# Nanobody swaps against a transposase IS200-like domain-containing protein

Target, from Planctomycetota: MNDEPLAYFITFTVYGTFLQGDARWWRSRNEGSRPPQPFLEQWHRDRLNHDVVLLDDEQRSVVEAEIQRLCEFRGWELWKANPRSNHVHVVVTATGYNGAKVRDQIKANCTRVIRERWPSFIDRPVWTAGGDWQCVNTEEELEQLIQYAGEAQDRKDRDVG

Starting nanobody, numbered sequentially: QVQLQESGGGLVQPGGSLRLSCAASGTDVSSAFMGWYRQAPGKERELVASITSGGFLDYAESVEGRFTISRDNVKNTLYLQMNSLKPEDTAMYYCRDIRTGSWGQGTQVTVSS

Predicted structure:
């Protein structure tokens, strides 16, 4: 019986950037008068213990390089790692590893390299706790998710040019 | 087979609002990885907004703060609420089931003064 997925599709977010209630939809548009919206988003925002600090271009490059280094070290096949300013997508084959463990090892190693280079992160979280992981069970899905991860990140550079 | 049918497009003045709908069959929107894409004349098709099965949201920088992706699991329908529309939002809008690569046929949004 084959219990191993072809890959994992992993998503984790910069601390404070993923909130229930469509936080990104409401942030800049409702400053003067608050329309009816899920108060759950505001409740979560009010409970943040630290400022939101997005990743800059250098930090994104450091995260991408560390994900590649970790995958080489573990013998995992990295299909795509795409750090953006507010989240990271990873598509990876990690035979013999549970998806949550893969996600957590990636997050932990990325935290380490960020804190080594930017000491202001030593006393604060880099990532939202947890994150998502999903099994990828067909080659067709794998191809589509690799493409999605690559498309989404580079839009900013393409759109500006 | 995944089938996606968009609706809700039309002609609107700058600053106006539209809500696009994508009725889905052959996939469960509550657990799917869904997105809205658009293609303006002379441009490549681009991601506008996406939602993972876990509820993580992504928006193109050009629409952030103005557009909202959502889903109604009872109706098995994906939505794109578009507010503060600009002429540069003029495009054919497509619904996509990202994991399967399935596309709808699109709905035209035209924003003109």
């Amino acid at each position: 019986m084959n219990d191993e997925p072809l890959a994992y599709f992993i998503t984790f977010t910069v601390y404070g950037t993923f909130l229930q209630g469509d936080a990104r939809w409401w942030r800049s548009r409702n400053e003067g008068s608050r329309p009816p919206q899920p108060f759950l988003e505001q409740w979560h925002r009010d409970r943040l213990n630290h400022d939101v600090v997005l990743l800059d271009d250098e930090q994104r490059s450091v995260v991408e390089a560390e994900i590649q280094r970790l995958c080489e070290f573990r013998g995992w096949e990295l299909w795509k790692a795409n750090p953006r300013s507010n989240h990271v997508h990873v598509v990876v084959t990690a035979t013999g590893y549970n998806g949550a463990k893969v996600r957590d090892q990636i997050k932990a190693n990325c935290t380490r390299v960020i804190r080594e280079r930017w000491p202001s992160f030593i006393d604060r979280p880099v990532w939202t706790a947890g994150g998502d992981w999903q099994c990828v069970n067909t080659e067709e899905e794998l191809e589509q998710l690799i493409q999605y991860a690559g498309e989404a990140q580079d839009r900013k550079d393409r759109d500006v040019g | 087979q995944v089938q996606l049918q968009e609706s809700g497009g039309g002609l609107v003045q700058p600053g106006g609002s539209l809500r696009l709908s994508c009725a889905a069959s052959g996939t469960d929107v509550s657990s799917a990885f869904m997105g809205w894409y658009r293609q303006a004349p002379g441009k490549e098709r681009e991601l506008v907004a996406s939602i993972t099965s876990g509820g993580f949201l992504d928006y193109a920088e050009s629409v952030e703060g103005r557009f909202t992706i959502s889903r109604d699991n009872v109706k098995n329908t994906l939505y794109l609420q578009m507010n503060s529309l600009k002429p540069e939002d003029t495009a054919m809008y497509y619904c996509r089931d990202i994991r399967t690569g399935s596309w709808g046929q699109g709905t035209q949004v035209t924003v003109s003064s």

All structures and binding effects were computed rather than measured.

## V29L+S31L+A32N+T100S

The binder's CDR1 residues V29, S31 and A32 had no stable contacts, and its T100 grazed target Q144. The variant was predicted to bind worse. S100 grazed target E140 and Q144, while the CDR1 replacements stayed unengaged. The pose shifted and binder Y59 left target R24, possibly contributing to the decline.

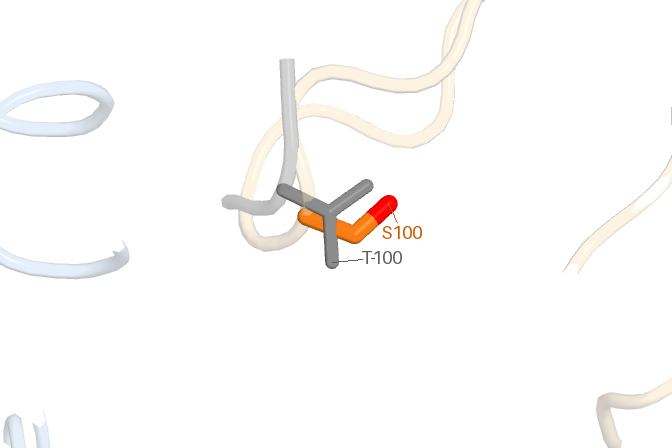
T100S, with no target residue near enough to draw; close-ups show old side chains gray, new ones orange and target residues blue. The close-ups each come from a single predicted structure, whose polar contacts are dashed; some don't hold up in repeat predictions, and the text doesn't count them.

## D28I+V29L+S31L+A32S

None of these CDR1 residues steadily touched the target. The variant was a far worse predicted binder than the working design, still the starting nanobody. It had no reliable pose, which the original contacts did not explain.

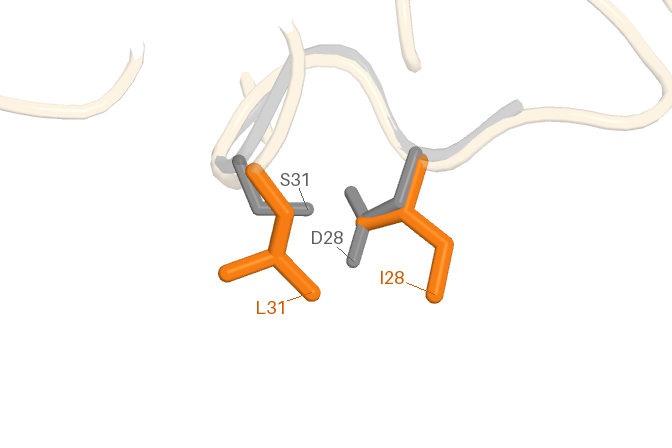
S31L and D28I overlaid on the earlier pose, with no target residue near enough to draw.

## F33W+S50I+T52S+D58Y

F33 lay against target F9, L145 and Y148, and S50 hydrogen-bonded to Y148. T52 grazed target Q134, and D58 formed a salt bridge with target R84. Predicted binding strength shrank sharply, and the binder could not be placed confidently. Added bulk or lost polar contacts may have been responsible.

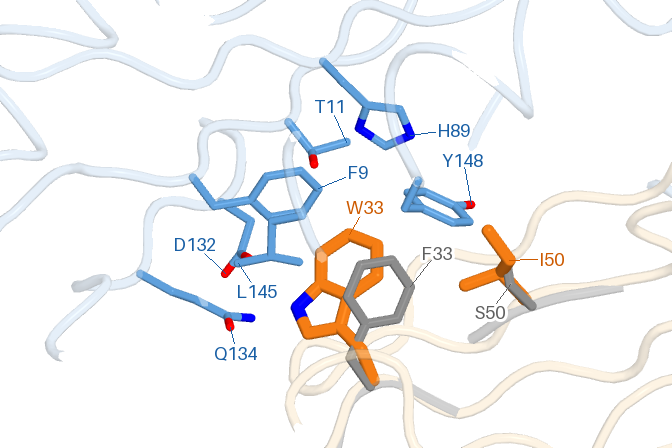
F33W and S50I overlaid on the earlier pose, near target F9, H89 and Y148.

## D58E

This trial changed only the CDR2 aspartate paired with target R84. Computed affinity improved, and the variant became the working design. E58 kept the salt bridge and added hydrogen bonds to target H87, H89 and Y148, probably because its extra methylene extended the carboxylate's reach. The pose shifted, bringing binder Y37 against target E151.

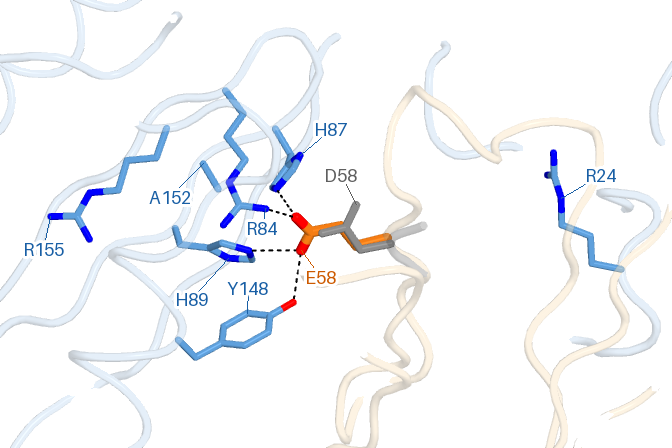
D58E with target R84, H87, H89 and Y148.

## I51Q+R96K+R99S

I51 had no stable contact. In CDR3, R96 hydrogen-bonded to target Q144 and paired with E151. R99 bonded to target Q134 and the C135 backbone, paired with E141 and touched L145. Together, the swaps were predicted to improve binding, and all were carried forward.

K96 kept only the bond to Q144, S99 only that to Q134, and Q51 remained unengaged. In the shifted pose, binder T52 and the G54 backbone bonded to target D132, and binder F56 met target H87. These gains may have outweighed the lost salt bridges.

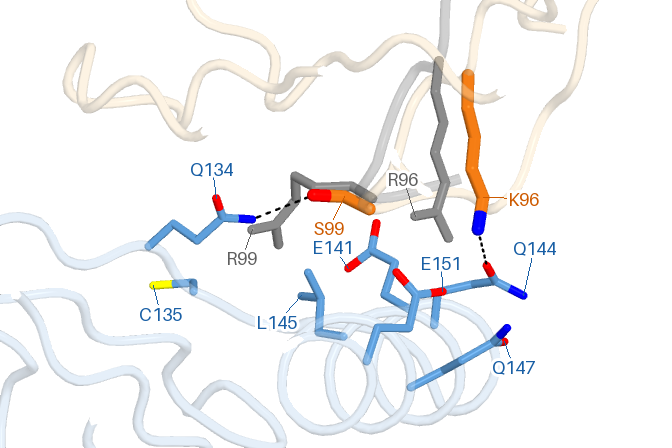
R99S and R96K with target Q134, E141, Q144 and E151.

## E58D+K96R+S99R

E58 engaged target R84, H87, H89 and Y148, while K96 and S99 bonded to target Q144 and Q134, respectively. The variant was predicted to bind worse. The arginines recovered their salt bridges, but D58 reached only R84, and CDR2 lost its bonds to target D132 and Q134. The salt bridges apparently could not compensate.

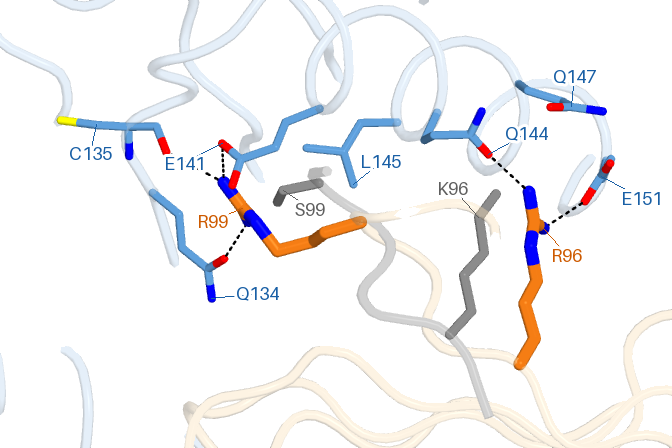
S99R and K96R with target Q134, E141, Q144 and E151.

## F33V+G55R+F56H

F33 rested on target F9, L145 and Y148, and F56 on target T11, T13 and H87; G55 had no steady partner. The variant was a far worse predicted binder than the working design, with no dependable pose. Reduced hydrophobic contact at both phenylalanine sites was one plausible cause.

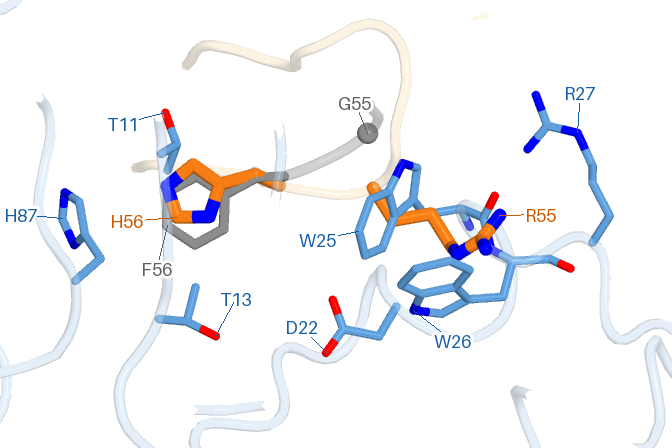
F56H and G55R overlaid on the earlier pose, near target T13, W25 and H87.

## G54K

The backbone of G54 hydrogen-bonded to target D132. With lysine there, computed binding strength shrank sharply, and no credible pose emerged. Although its charge complemented D132, lysine may have been too large, or unsuited to a backbone shape that glycine allowed.

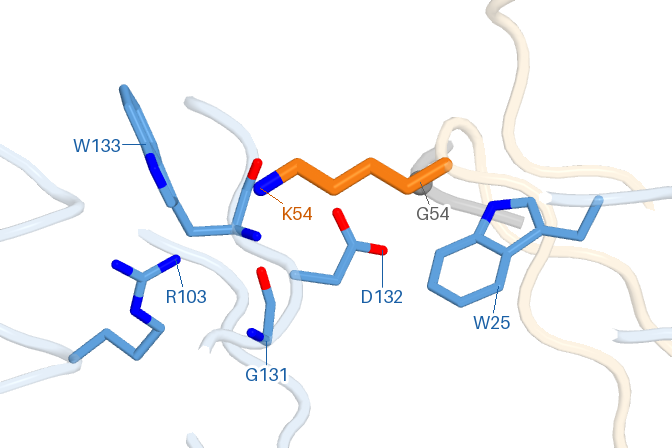
G54K overlaid on the earlier pose, near target W25, R103 and D132.

## Q51I+E58D+K96R

Q51 had no stable contact, E58 engaged target R84, H87, H89 and Y148, and K96 bonded to target Q144. Modelled affinity declined steeply relative to the working design. The pose shifted, and D58 kept every partner except H89, while R96 held Q144 and I51 stayed unengaged. The shorter acid may have contributed, but so small a contact change did not explain the size of the drop.

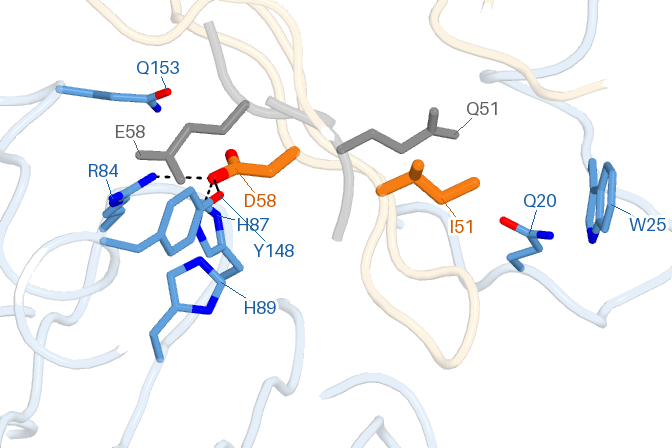
E58D and Q51I with target R84, H87, H89 and Y148.

## S53P+G55A+S99N

S53 and S99 both hydrogen-bonded to target Q134, while G55 had no steady partner. These swaps were predicted to impair binding. N99 retained its bond and A55 touched target R27, but P53 merely leaned on Q134. Proline may have stiffened CDR2 unfavorably, though it was not tested alone.

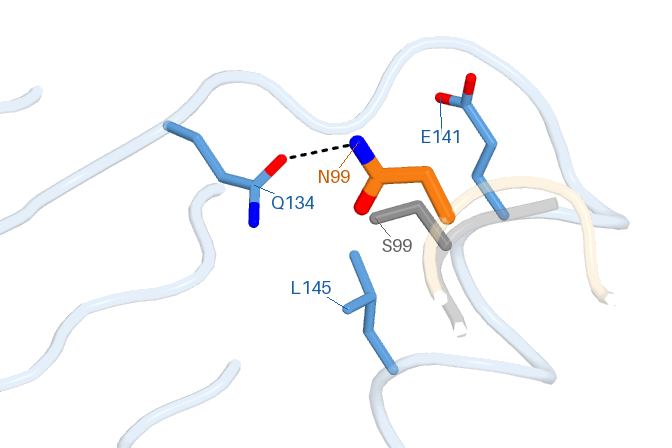
S99N with target Q134, E141 and L145.

## G55A+F56Q+E58Y

G55 was unengaged, F56 covered target T11, T13 and H87, and E58 held its polar network around target R84 and H89. The variant was predicted to bind far worse, and its placement was uncertain. Removing a hydrophobic side chain and the carboxylate together probably left CDR2 poorly anchored.

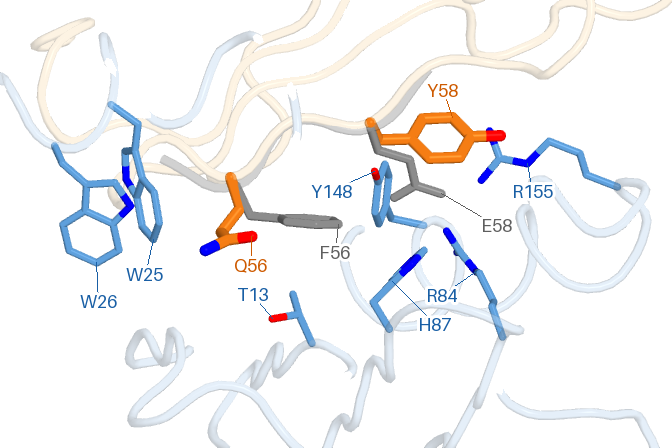
F56Q and E58Y overlaid on the earlier pose, near target T13, R84 and H87.

## F33Y+L57V+K96E+S99A

F33 contacted target F9, L145 and Y148, and L57 had no stable contact. K96 and S99 bonded to target Q144 and Q134. The variant was a far worse predicted binder than the working design and lacked a trustworthy pose. Alanine had no hydroxyl to offer Q134, and E96 may have been repelled by target E151.

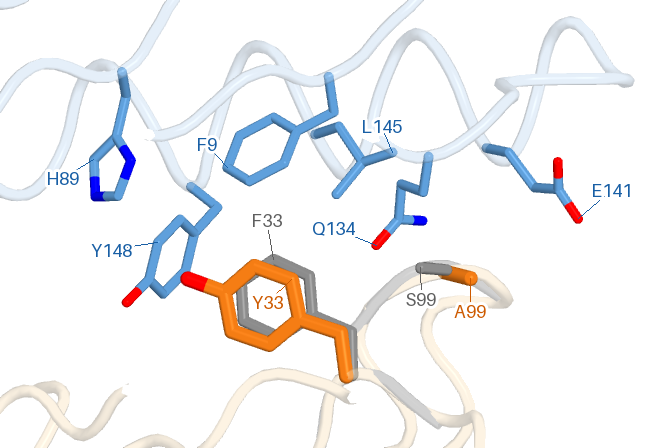
S99A and F33Y overlaid on the earlier pose, near target F9, Q134 and Y148.

## G54E

This swap replaced the glycine whose backbone bonded to target D132. Predicted binding strength shrank sharply. E54 pressed against the like-charged D132, and binder S53 lost its bond to target Q134. Repulsion may have contributed, but the similar result with lysine suggested a need for glycine's small size or flexibility.

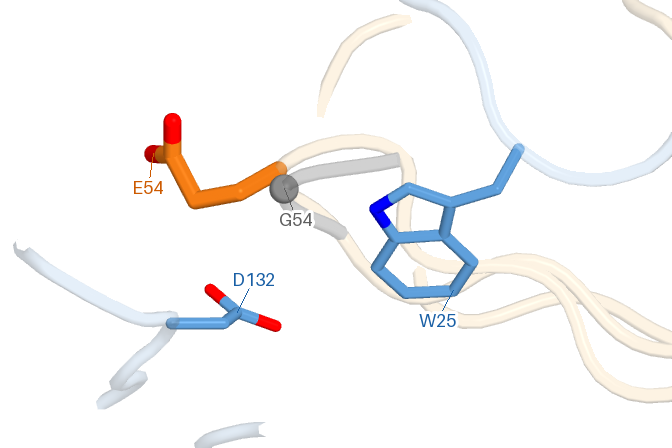
G54E with target W25 and D132.

## F56M

F56 lay across target T11, T13 and H87. The variant's computed affinity was on par with that of the working design, which was retained. In a shifted pose, M56 kept T11 and T13 and exchanged H87 for target F18, G131 and D132. The site appeared to accept a sizable hydrophobic side chain without requiring a ring.

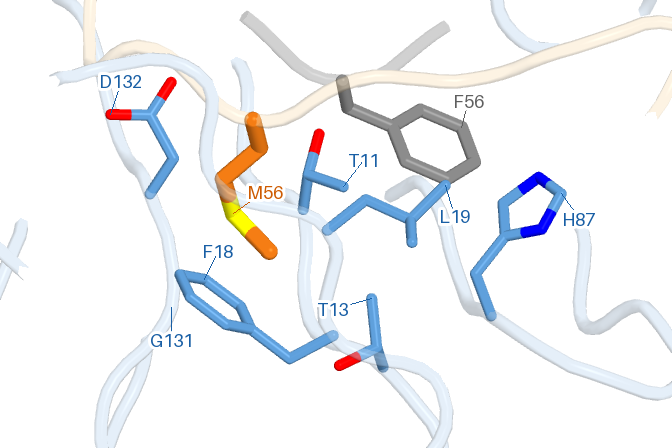
F56M with target T11, T13, F18 and H87.

## F33Y+F56P+K96N

F33 sat against target F9, L145 and Y148, F56 covered target T11, T13 and H87, and K96 bonded to target Q144. The swaps were predicted to impair binding. The nanobody adopted a different pose, with Y33 on target A108, T111 and R112, P56 on R112, and N96 unengaged. Changing these anchors together presumably destabilized the original arrangement.

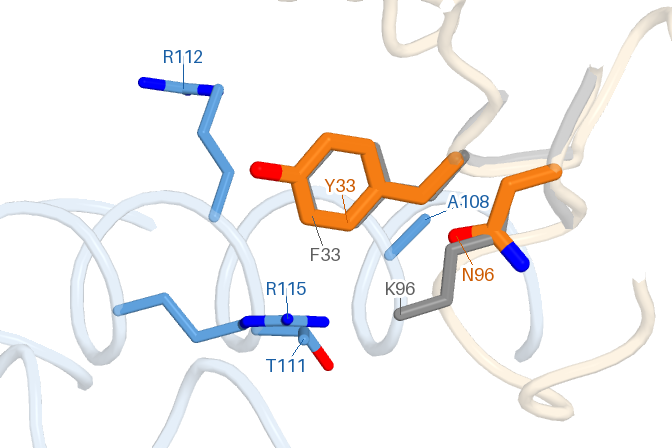
F33Y and K96N, with the old binder overlaid on the new pose, near target A108, T111 and R112.

## S31R+F33I+S53G+S99K

S31 had no steady partner, F33 touched target F9, L145 and Y148, and both S53 and S99 bonded to target Q134. The variant was predicted to bind better and became the working design.

I33 contacted target F9, Q134 and Y148. K99 bonded to target Q134 and the C135 backbone and lay along E141 and L145. R31 and G53 made only glancing contacts, and binder T52 and G54 lost their bonds to target D132. Lysine's reach may have helped, although arginine had made similar contacts and no swap was isolated.

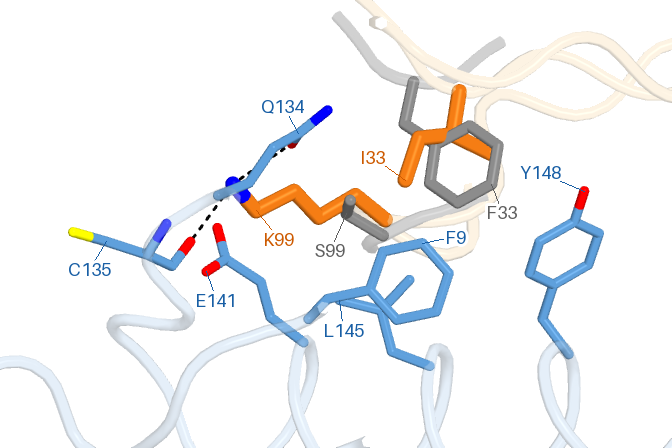
S99K and F33I with target F9, Q134, C135, E141, L145 and Y148.

## G53I+F56T+Y59L+K99L

G53 grazed target D132 and Q134, F56 covered target T13, F18 and H87, and Y59 was unengaged. K99 bonded to target Q134 and C135. The variant was a worse predicted binder than the working design.

L99 still lay on target E141 and L145 but lost the hydrogen bonds, and T56 touched only target T11 and H87. I53 and L59 made glancing contacts. The losses probably outweighed the restored bond between binder G54 and target D132.

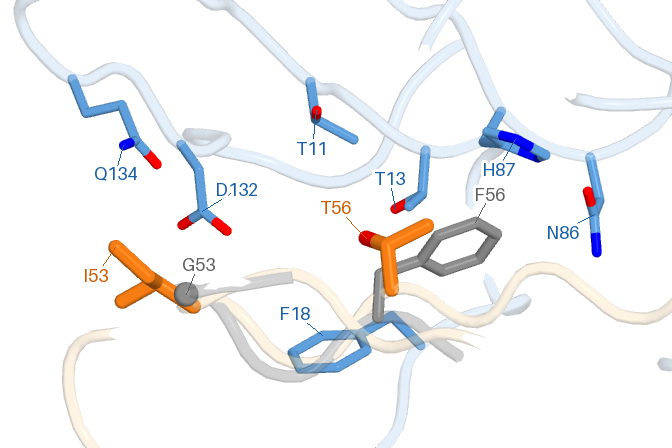
F56T and G53I with target T11, T13, F18, H87 and Q134.

## What the predictions favored

The best design, S31R+F33I+I51Q+S53G+D58E+R96K+R99K relative to the start, had a confidently modelled interface and far better predicted binding.

Its sequence: QVQLQESGGGLVQPGGSLRLSCAASGTDVSRAIMGWYRQAPGKERELVASQTGGGFLEYAESVEGRFTISRDNVKNTLYLQMNSLKPEDTAMYYCKDIKTGSWGQGTQVTVSS

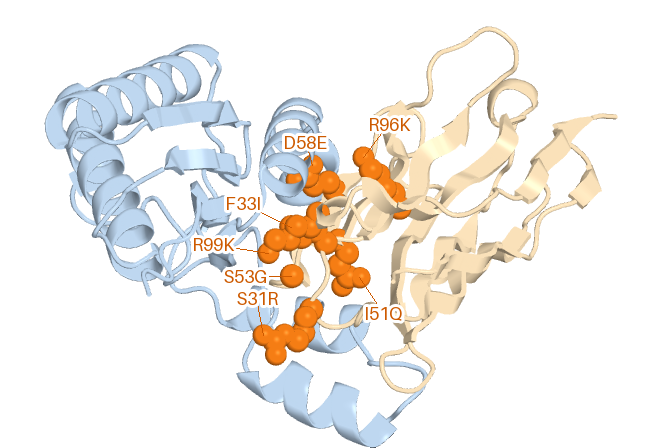
The whole final complex, with the target pale blue, the binder pale orange and side chains differing from the start as orange spheres.

The predictions favored hydrophobic packing around target Y148, supplied by binder I33, L47 and I98, with a hydrogen bond from S50. Binder position 56 suited phenylalanine or methionine against target T13 and F18.

Glutamate at binder position 58, the only swap to improve predicted binding on its own, reached target H87 and H89, although its salt bridge to R84 was absent from the final model. In CDR3, the predictions favored hydrogen-bond donors: K96 for target Q144, and K99 for target Q134 and the C135 backbone. Binder Y37 added a bond to target E151.

The clearest change to avoid was replacing binder G54 with a long side chain of either charge. Evidence from combined swaps also argued against aspartate or tyrosine at 58, polar residues or proline at 56, larger aromatics at 33, nonpolar residues at 99 and added hydrophobic bulk at 29 and 31.